# Side-chain changes in a minibinder against a DUF2147 domain-containing protein

The target was a DUF2147 domain-containing protein from a Leptospiraceae bacterium.

Target sequence: MSRNKIVLLTGSLLYLLSQPLFAADPDAYMGTWLTQDGDSKITLFRCGKDTNGDGKLDNACGKITWLKEPNYPAGDQEAGKPKHDRNNPNASKRSRPIQGMFLVWGFQWDGSKWAGGNIYNPTDGKTYSCFLDLQSANKLLVRGFVGVSFLGKTVYWSR

Starting binder sequence: MDFFPFKPPSGWELDPEGMTEEAKEFVRKYLKEKGIPYDDNVSLTDEQAQELLKALRENGFAK

In silico complex, binder last:
Amino acid sequence: MSRNKIVLLTGSLLYLLSQPLFAADPDAYMGTWLTQDGDSKITLFRCGKDTNGDGKLDNACGKITWLKEPNYPAGDQEAGKPKHDRNNPNASKRSRPIQGMFLVWGFQWDGSKWAGGNIYNPTDGKTYSCFLDLQSANKLLVRGFVGVSFLGKTVYWSR
Amino acid sequence: MDFFPFKPPSGWELDPEGMTEEAKEFVRKYLKEKGIPYDDNVSLTDEQAQELLKALRENGFAK
Repeated sequence: MSRNKIVLLTGSLLYLLSQPLFAADPDAYMGTWLTQDGDSKITLFRCGKDTNGDGKLDNACGKITWLKEPNYPAGDQEAGKPKHDRNNPNASKRSRPIQGMFLVWGFQWDGSKWAGGNIYNPTDGKTYSCFLDLQSANKLLVRGFVGVSFLGKTVYWSR
Repeated sequence: MDFFPFKPPSGWELDPEGMTEEAKEFVRKYLKEKGIPYDDNVSLTDEQAQELLKALRENGFAK
């Protein structure tokens, strides 16, 4: 008779151990992050509409708010000029400054992470699908991909 | 050069945790047929990744 109670307690313990200790917090992502190579900072913020009426915008976005090297270096054909979006496939956008531009946008909260977004790469002028997954208070997983999330590239931002 | 994190991909990764068992088997067979070693550290060129993506789409594993 006492053995059946031990089995029930064991089952309850396994269930409790499988539960997350904290609900994931979509606002914990916000703020300024140093990119993996240390050459820029990206500031994440809430954007889009407030469809819930709770005073928080639905989406997440990010802008390049700091560049370690804001001007093109010696040896570049544009040496000394501020970095701009020169590889953009749309010629009318090529003069836009890199500093202050949107890098990431369109993320939706999926219950555990910011997913369904976009990341622009000014080096190749291409936009990739993207998700953000907060690993700790100061470590952010950023994955860019094409077609499917399993075919992509992962980097980590820090603060 | 330009800012990180996304330089033009010179090495595309496969994430096994993001694949169904059917997708894993398809990818394993595809890479074997192409003579590309498949392990946890596989790194595809841009051309290889685009060809794989095309094959995934044609076989219902990608949009």

All structures and binding outcomes described here were computed, and none was measured.

## Phe4→Leu + Phe6→Thr

These two changes to the binder's N-terminal loop improved predicted binding, and the variant became the running best. Phe4 had rested on the target's Val155, whereas Leu4 lay against its Thr35, Asp37 and Asp39. Thr6 replaced a barely engaged ring with a hydrogen bond to target Asp39, and binder Lys7 gained a salt bridge to Asp37. Polar partners plausibly suited this acidic loop.

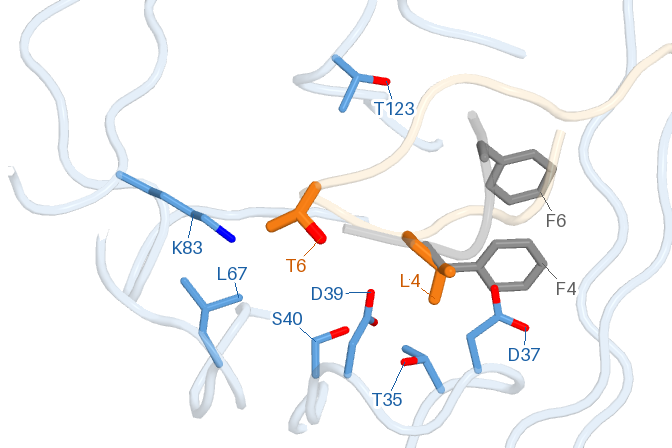
Phe4→Leu + Phe6→Thr near target Thr35, Asp37 and Asp39, with old side chains gray, new ones orange and target residues blue. Each close-up shows one of several predicted models, with close polar atoms joined by dashes; the text goes by what most predictions agree on, which may be fewer bonds.

## Ser10→Gln + Glu13→Asp + Lys63→Pro

Predicted affinity rose, and all three changes were carried forward. Glu13 had paired with the target's Lys153; the shorter Asp13 paired with Arg143 instead, keeping the backbone hydrogen bond to Gly152. Gln10 and Pro63 only grazed the target. Binder Phe3 also gained a backbone hydrogen bond to target Asn121, so the new salt bridge was just one possible cause.

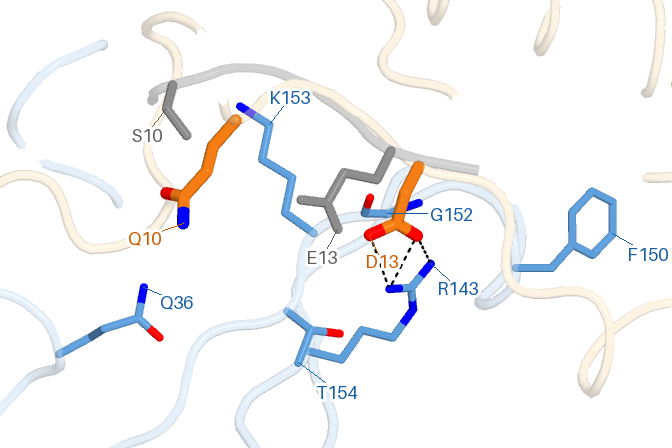
Glu13→Asp + Ser10→Gln with target Gln36, Arg143 and Lys153.

## Leu56→Met + Ala62→Thr

The modelled interaction became much weaker, with no reliable pose, and the running best stood. Leu56, in the binder's second helix, had packed against target Phe150, while Ala62 had only brushed Val148. Flexible methionine may have supported the aromatic ring less well.

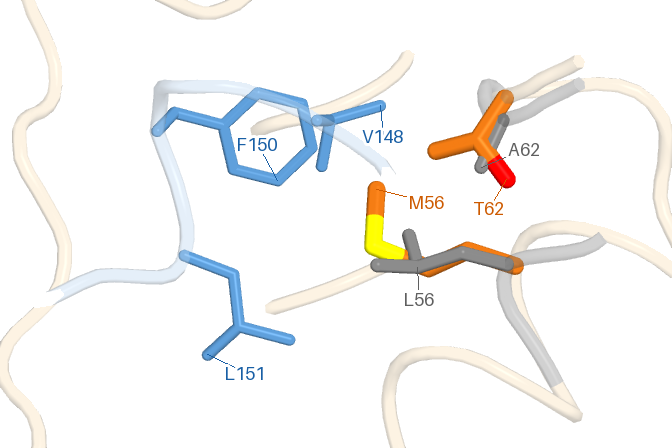
Leu56→Met + Ala62→Thr overlaid on the earlier pose, near target Val148 and Phe150.

## Pro5→Leu + Gly18→Asp

This variant was predicted to bind more weakly and was set aside. Leu5 lost proline's contact with target Val155 and its backbone hydrogen bond to Lys153, and binder residues 2 to 4 lost contacts too. A hydrogen bond from Asp18 to target Ser149 apparently did not compensate.

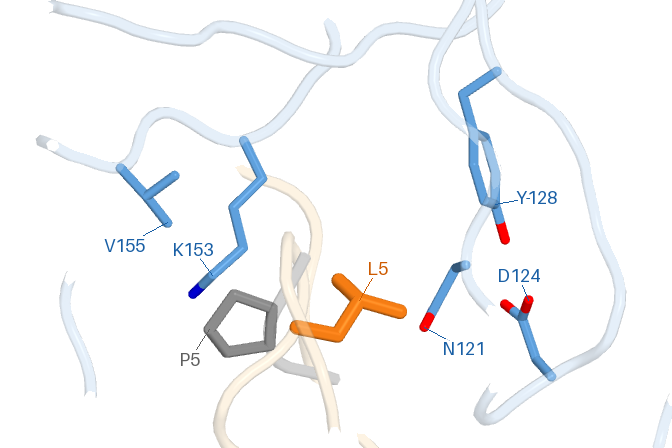
Pro5→Leu beside target Lys153 and Val155.

## Asp13→Met + Gly18→Gln + Pro63→Thr

Predicted affinity fell sharply, so none of these changes was kept. Met13 retained backbone hydrogen bonding but, being uncharged, could not form the salt bridge to target Arg143, a likely cost. Gln18 reached the target's Ser149 and Phe150, while binder Asp15 stopped packing on that ring and Thr63 made no lasting contact.

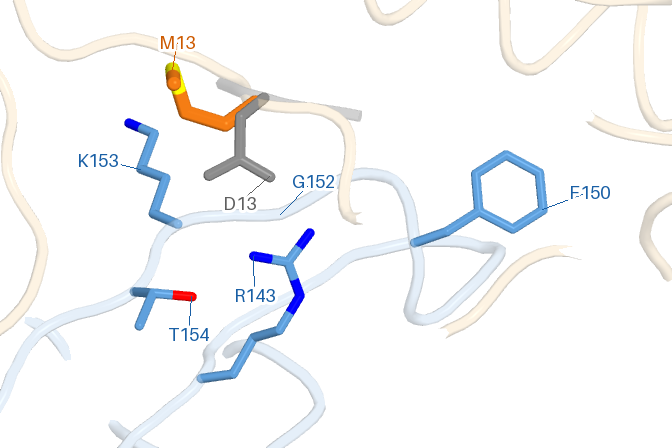
Asp13→Met beside target Arg143 and Gly152.

## Gly18→Phe + Leu56→Asp

Predicted binding was greatly reduced, and the variant, which could not be placed with confidence, was dropped. Both binder positions had bordered target Phe150. A carboxylate is a poor substitute for leucine against an aromatic ring, although crowding by Phe18 could also have contributed.

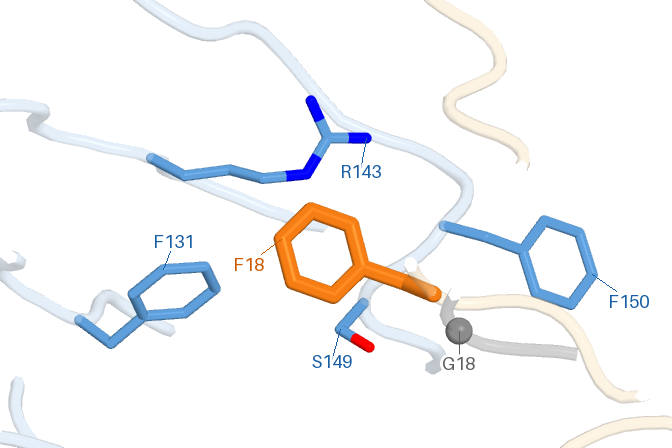
Gly18→Phe with target Phe131, Arg143, Ser149 and Phe150.

## Trp12→Tyr + Asp13→Leu + Leu53→Tyr

The variant was predicted to bind far more weakly, lacked a dependable pose and was discarded. Trp12 had spanned a broad target surface including Tyr128, Phe145, Val146 and Leu151, which tyrosine's smaller ring might cover incompletely. The other changes removed the charge facing target Arg143 and enlarged the helical residue lying on Val146 and Gly147, leaving the cause unresolved.

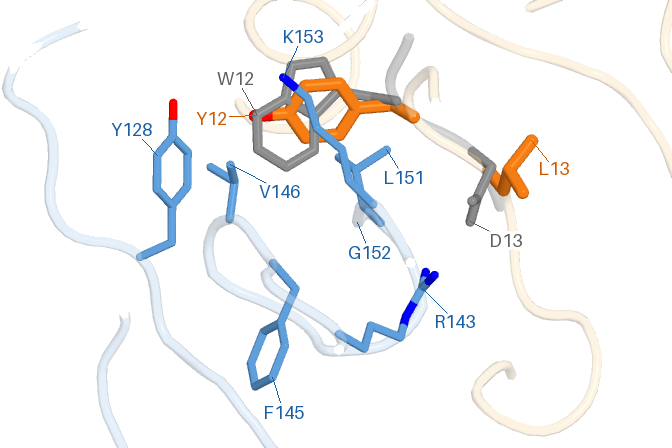
Trp12→Tyr + Asp13→Leu among target Tyr128, Arg143, Val146 and Leu151.

## Asp15→Glu + Leu56→Ile + Ala62→Val

The modelled interaction weakened greatly, leaving the running best in place. Glu15 added a salt bridge to target Arg143, and Ile56 still met Phe150. However, binder Leu53 lost target Val146, and Asp2 and Phe3 lost contacts at the N-terminus. Isoleucine's β-branch may have disturbed the helix packing; an extra ion pair did not guarantee a gain.

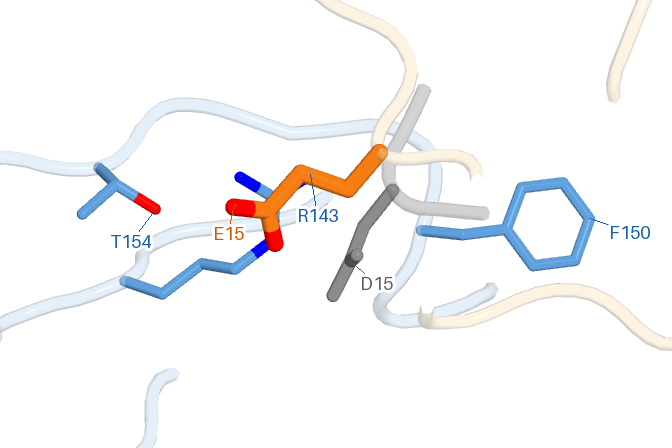
Asp15→Glu beside target Arg143 and Phe150.

## Leu4→Val + Arg57→Ala

Predicted affinity fell, and the pair was not retained. In the running best, Leu4 had settled against the target's Ile119, Tyr128, Gly144 and Lys153. Valine, one carbon shorter, left that site, and neighbouring binder residues lost contacts. Arg57 had scarcely met the target, making position 4 the likelier cause.

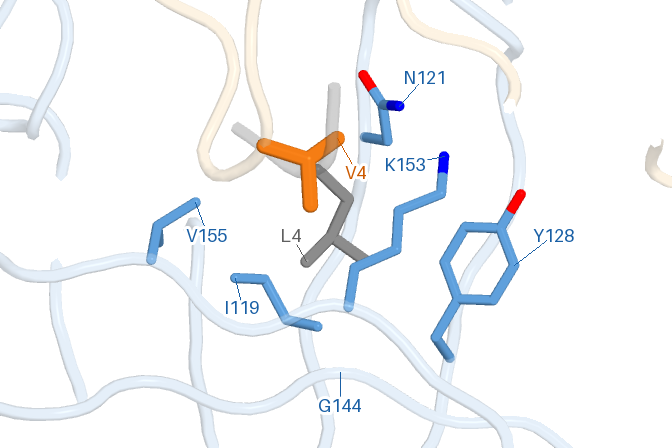
Leu4→Val with target Ile119, Tyr128, Gly144 and Lys153.

## Phe3→Ser + Leu4→Tyr + Leu56→Phe

Predicted binding dropped steeply, and the variant was abandoned. Phe3 had occupied a largely hydrophobic target patch including Ile42, Ile64, Leu103 and Pro122; small, polar Ser3 hydrogen-bonded to Asp39 instead. Of leucine's target partners, Tyr4 kept only Ile119. Phe56 touched more of the target, but the pose shifted, and the lost N-terminal packing probably mattered more.

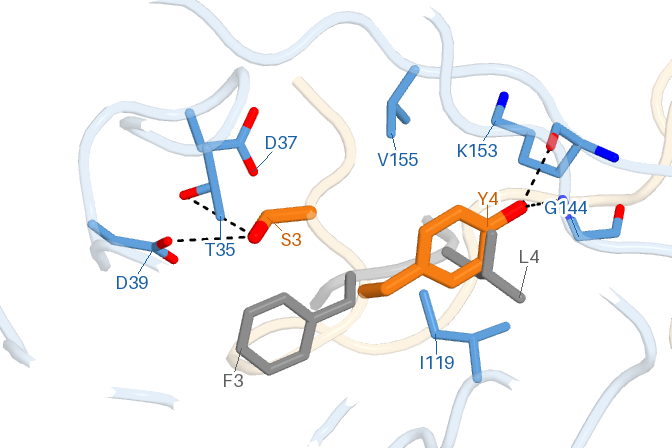
Phe3→Ser + Leu4→Tyr near target Thr35, Asp39 and Ile119.

## Met1→Glu + Ala62→Pro

The modelled interaction got weaker, and the running best was unchanged. Met1 had packed against the target's Leu67, Lys83 and Ile98, whereas Glu1 found no stable partner, perhaps repelled by the nearby target aspartates. The pose moved, and binder Phe3 lost some contacts. Pro62, like alanine, merely skimmed target Val148.

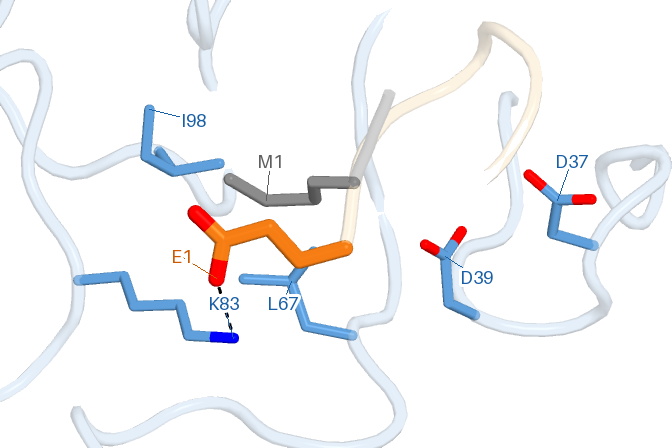
Met1→Glu near target Asp39, Leu67, Lys83 and Ile98.

## Thr6→Ser + Ala62→Asp

Predicted binding was reduced, and neither change was adopted. Thr6 had by then been only loosely engaged, and Ser6 gained a hydrogen bond to target Lys153. Asp62 remained marginal, beside the target's Gly147 and Val148. These contacts did not explain the decline.

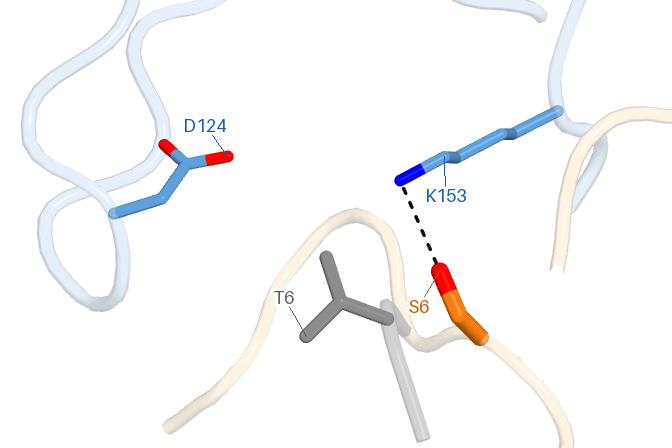
Thr6→Ser with target Asp124 and Lys153.

## Gly11→Ser + Asp13→Asn + Leu53→Val

A large fall in predicted affinity ruled out this variant. Asn13 still hydrogen-bonded to target Arg143 but lacked the charge for a salt bridge. The shorter Val53 hardly reached the target's Val146 and Gly147, on which leucine had packed, and Ser11 stayed peripheral. Both the lost charge and the looser packing could have contributed.

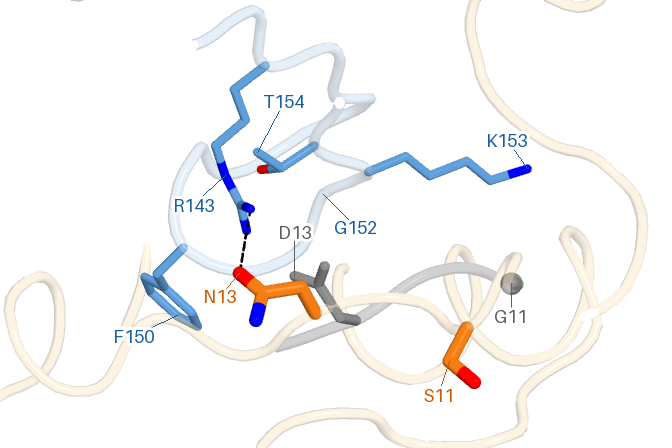
Asp13→Asn + Gly11→Ser near target Arg143, Gly152 and Lys153.

## Thr6→Ser + Leu14→Ala + Met19→Leu

This combination was predicted to bind much more weakly and, with no credible pose, was not pursued. Binder Leu14 and Met19 had both packed on target Phe150, and Leu14 on Leu151 as well. Shortening both probably stripped hydrophobic cover from that ring, although Ser6 could not be excluded as a cause.

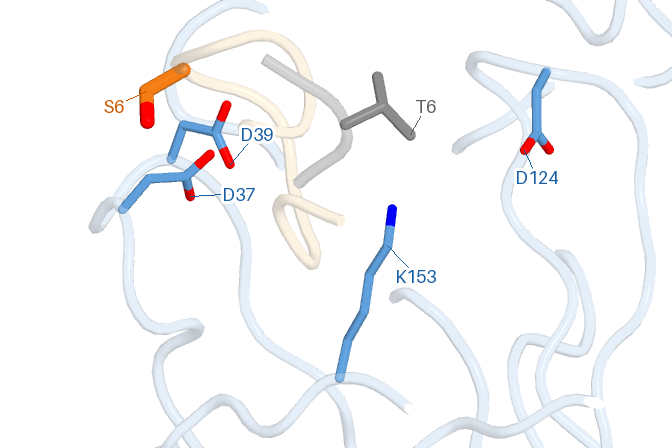
Thr6→Ser overlaid on the earlier pose, near target Asp124 and Lys153.

## Pro5→Arg + Gly18→Ala

The modelled interaction got stronger, and this variant became the running best. Arg5 exchanged proline's contacts for salt bridges to the target's Asp37 and Asp39, and binder Lys7 paired with Asp37. Ala18 added a methyl group against target Phe150, which glycine had barely reached. Charge complementarity and added packing together seemed to outweigh contacts lost by binder Asp2 and Phe3.

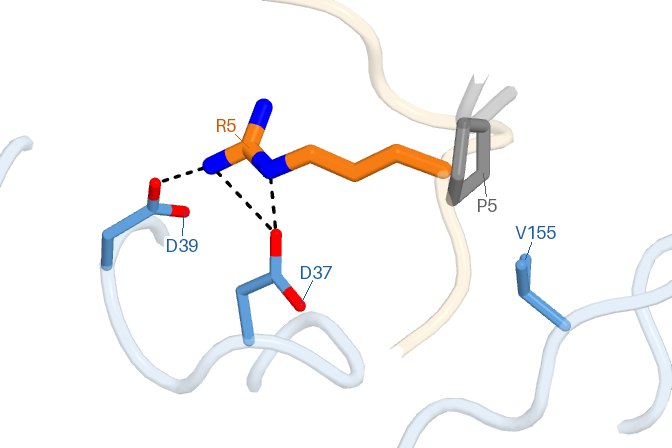
Pro5→Arg with target Asp37, Asp39 and Val155.

## Gly11→Ser + Glu17→Ala + Asp40→Glu

Predicted affinity declined, so the changes were left behind. Binder positions 17 and 40 had no steady target contact before or after, and position 11 only grazed target Lys153. The effect may have been indirect, since binder Lys7 lost its salt bridge to target Asp37, though Phe3 regained contacts.

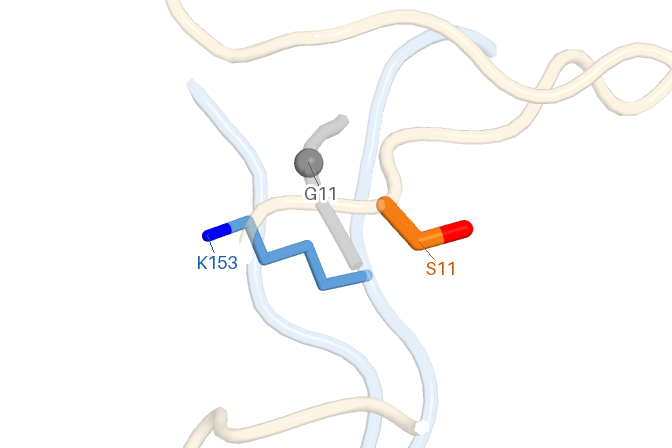
Gly11→Ser beside target Lys153.

## Arg5→Ala + Ala49→Tyr + Pro63→Lys

The variant was predicted to bind more weakly and did not replace the running best. Ala5 gave up the salt bridges to target Asp37 and Asp39, and binder Lys7 lost its own, consistent with a benefit from positive charge there. Tyr49 packed on target Leu151 as alanine had, and Lys63 gained a backbone hydrogen bond to Gly147, but binder Trp12 lost target Val146.

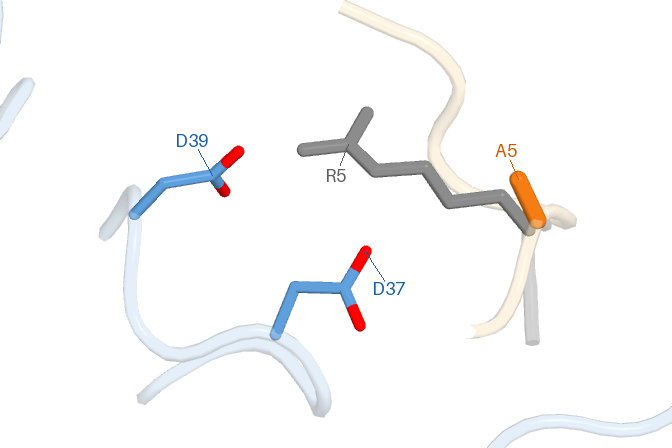
Arg5→Ala with target Asp37 and Asp39.

## Leu4→His + Leu44→Thr + Leu56→Met

Predicted binding was severely reduced, no trustworthy pose emerged, and the variant was dropped. Histidine put a polar ring where Leu4 had packed against target Ile119 and Gly144, and Met56 again altered a partner of Phe150. Leu44 had little target contact but may have supported the binder's fold.

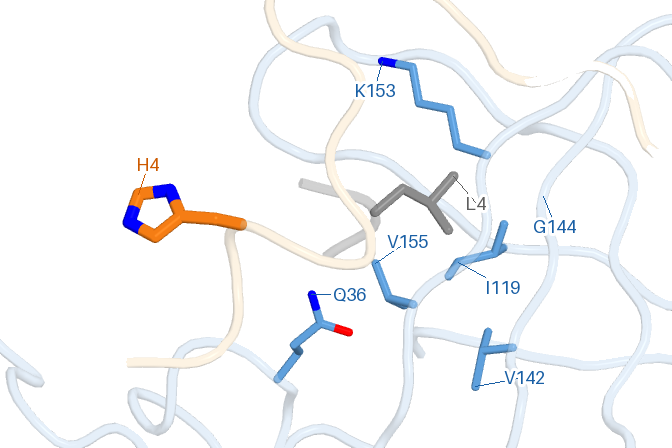
Leu4→His overlaid on the earlier pose, near target Ile119, Gly144 and Lys153.

## Ala18→Leu + Arg57→Lys + Phe61→Tyr

This variant was predicted to bind more tightly and became the running best. Ala18 had packed only on target Phe150, whereas Leu18 also reached Phe131, Arg143 and Ser149. Lys57 made no persistent contact and Tyr61 stayed marginal, so the wider packing of Leu18 was the likeliest, though not an isolated, cause. Binder Phe3 also recovered its backbone hydrogen bond to target Asn121.

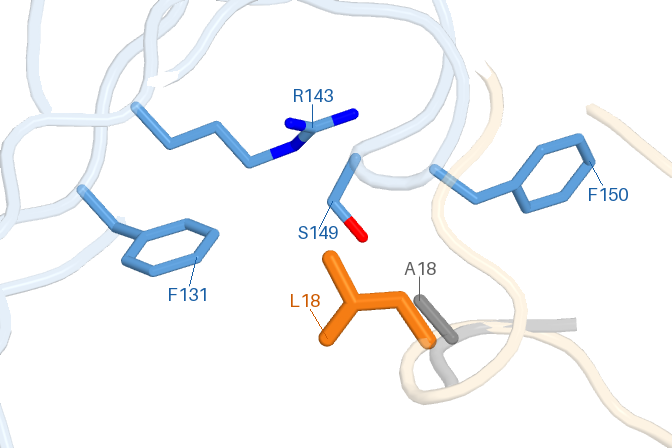
Ala18→Leu among target Phe131, Arg143, Ser149 and Phe150.

## The resulting design and what the predictions favored

The best design overall carried Phe4→Leu + Pro5→Arg + Phe6→Thr + Ser10→Gln + Glu13→Asp + Gly18→Leu + Arg57→Lys + Phe61→Tyr + Lys63→Pro. Its interface was confidently modelled, and its predicted affinity was far above that of the starting binder.

Final binder sequence: MDFLRTKPPQGWDLDPELMTEEAKEFVRKYLKEKGIPYDDNVSLTDEQAQELLKALKENGYAP

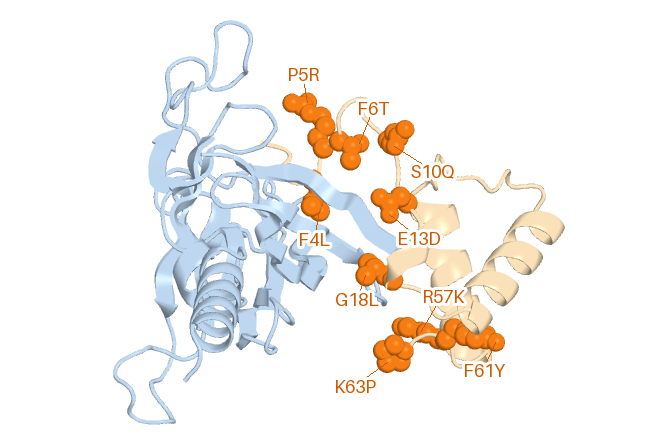
The whole final complex, with the target pale blue, the binder pale orange and side chains that differ from the start as orange spheres.

Because changes always came in groups, the preferences at single positions remained inferences. The predictions favored hydrophobic cover for the target's Phe150 and its neighbours. Binder Leu14, Leu18, Met19 and Leu56 surrounded that ring, Leu53 lay on target Val146 and Gly147, and the broad indole of Trp12 linked Tyr128 to Val146. At the N-terminus, they favored Met1 on target Leu67, an aromatic Phe3 on Ile64, Leu103 and Pro122, and Leu4 on Ile119 and Tyr128.

Among polar contacts, the predictions favored an aspartate at binder position 13 facing target Arg143, with backbone hydrogen bonds from positions 13 and 15 to the target's Gly152 and Phe150. Positive charge at binder position 5, near target Asp37 and Asp39, also appeared helpful, although its salt bridges were not evident in the final model.

The changes to avoid were those that recurred with reduced predicted binding: neutralizing Asp13, replacing Leu4, Leu53 or Leu56 even with other hydrophobic residues, and placing a polar residue at position 18. Variants that shrank Phe3, Trp12 or Leu14 also fared poorly, as did all those replacing Ala62, for reasons its slight contacts did not reveal.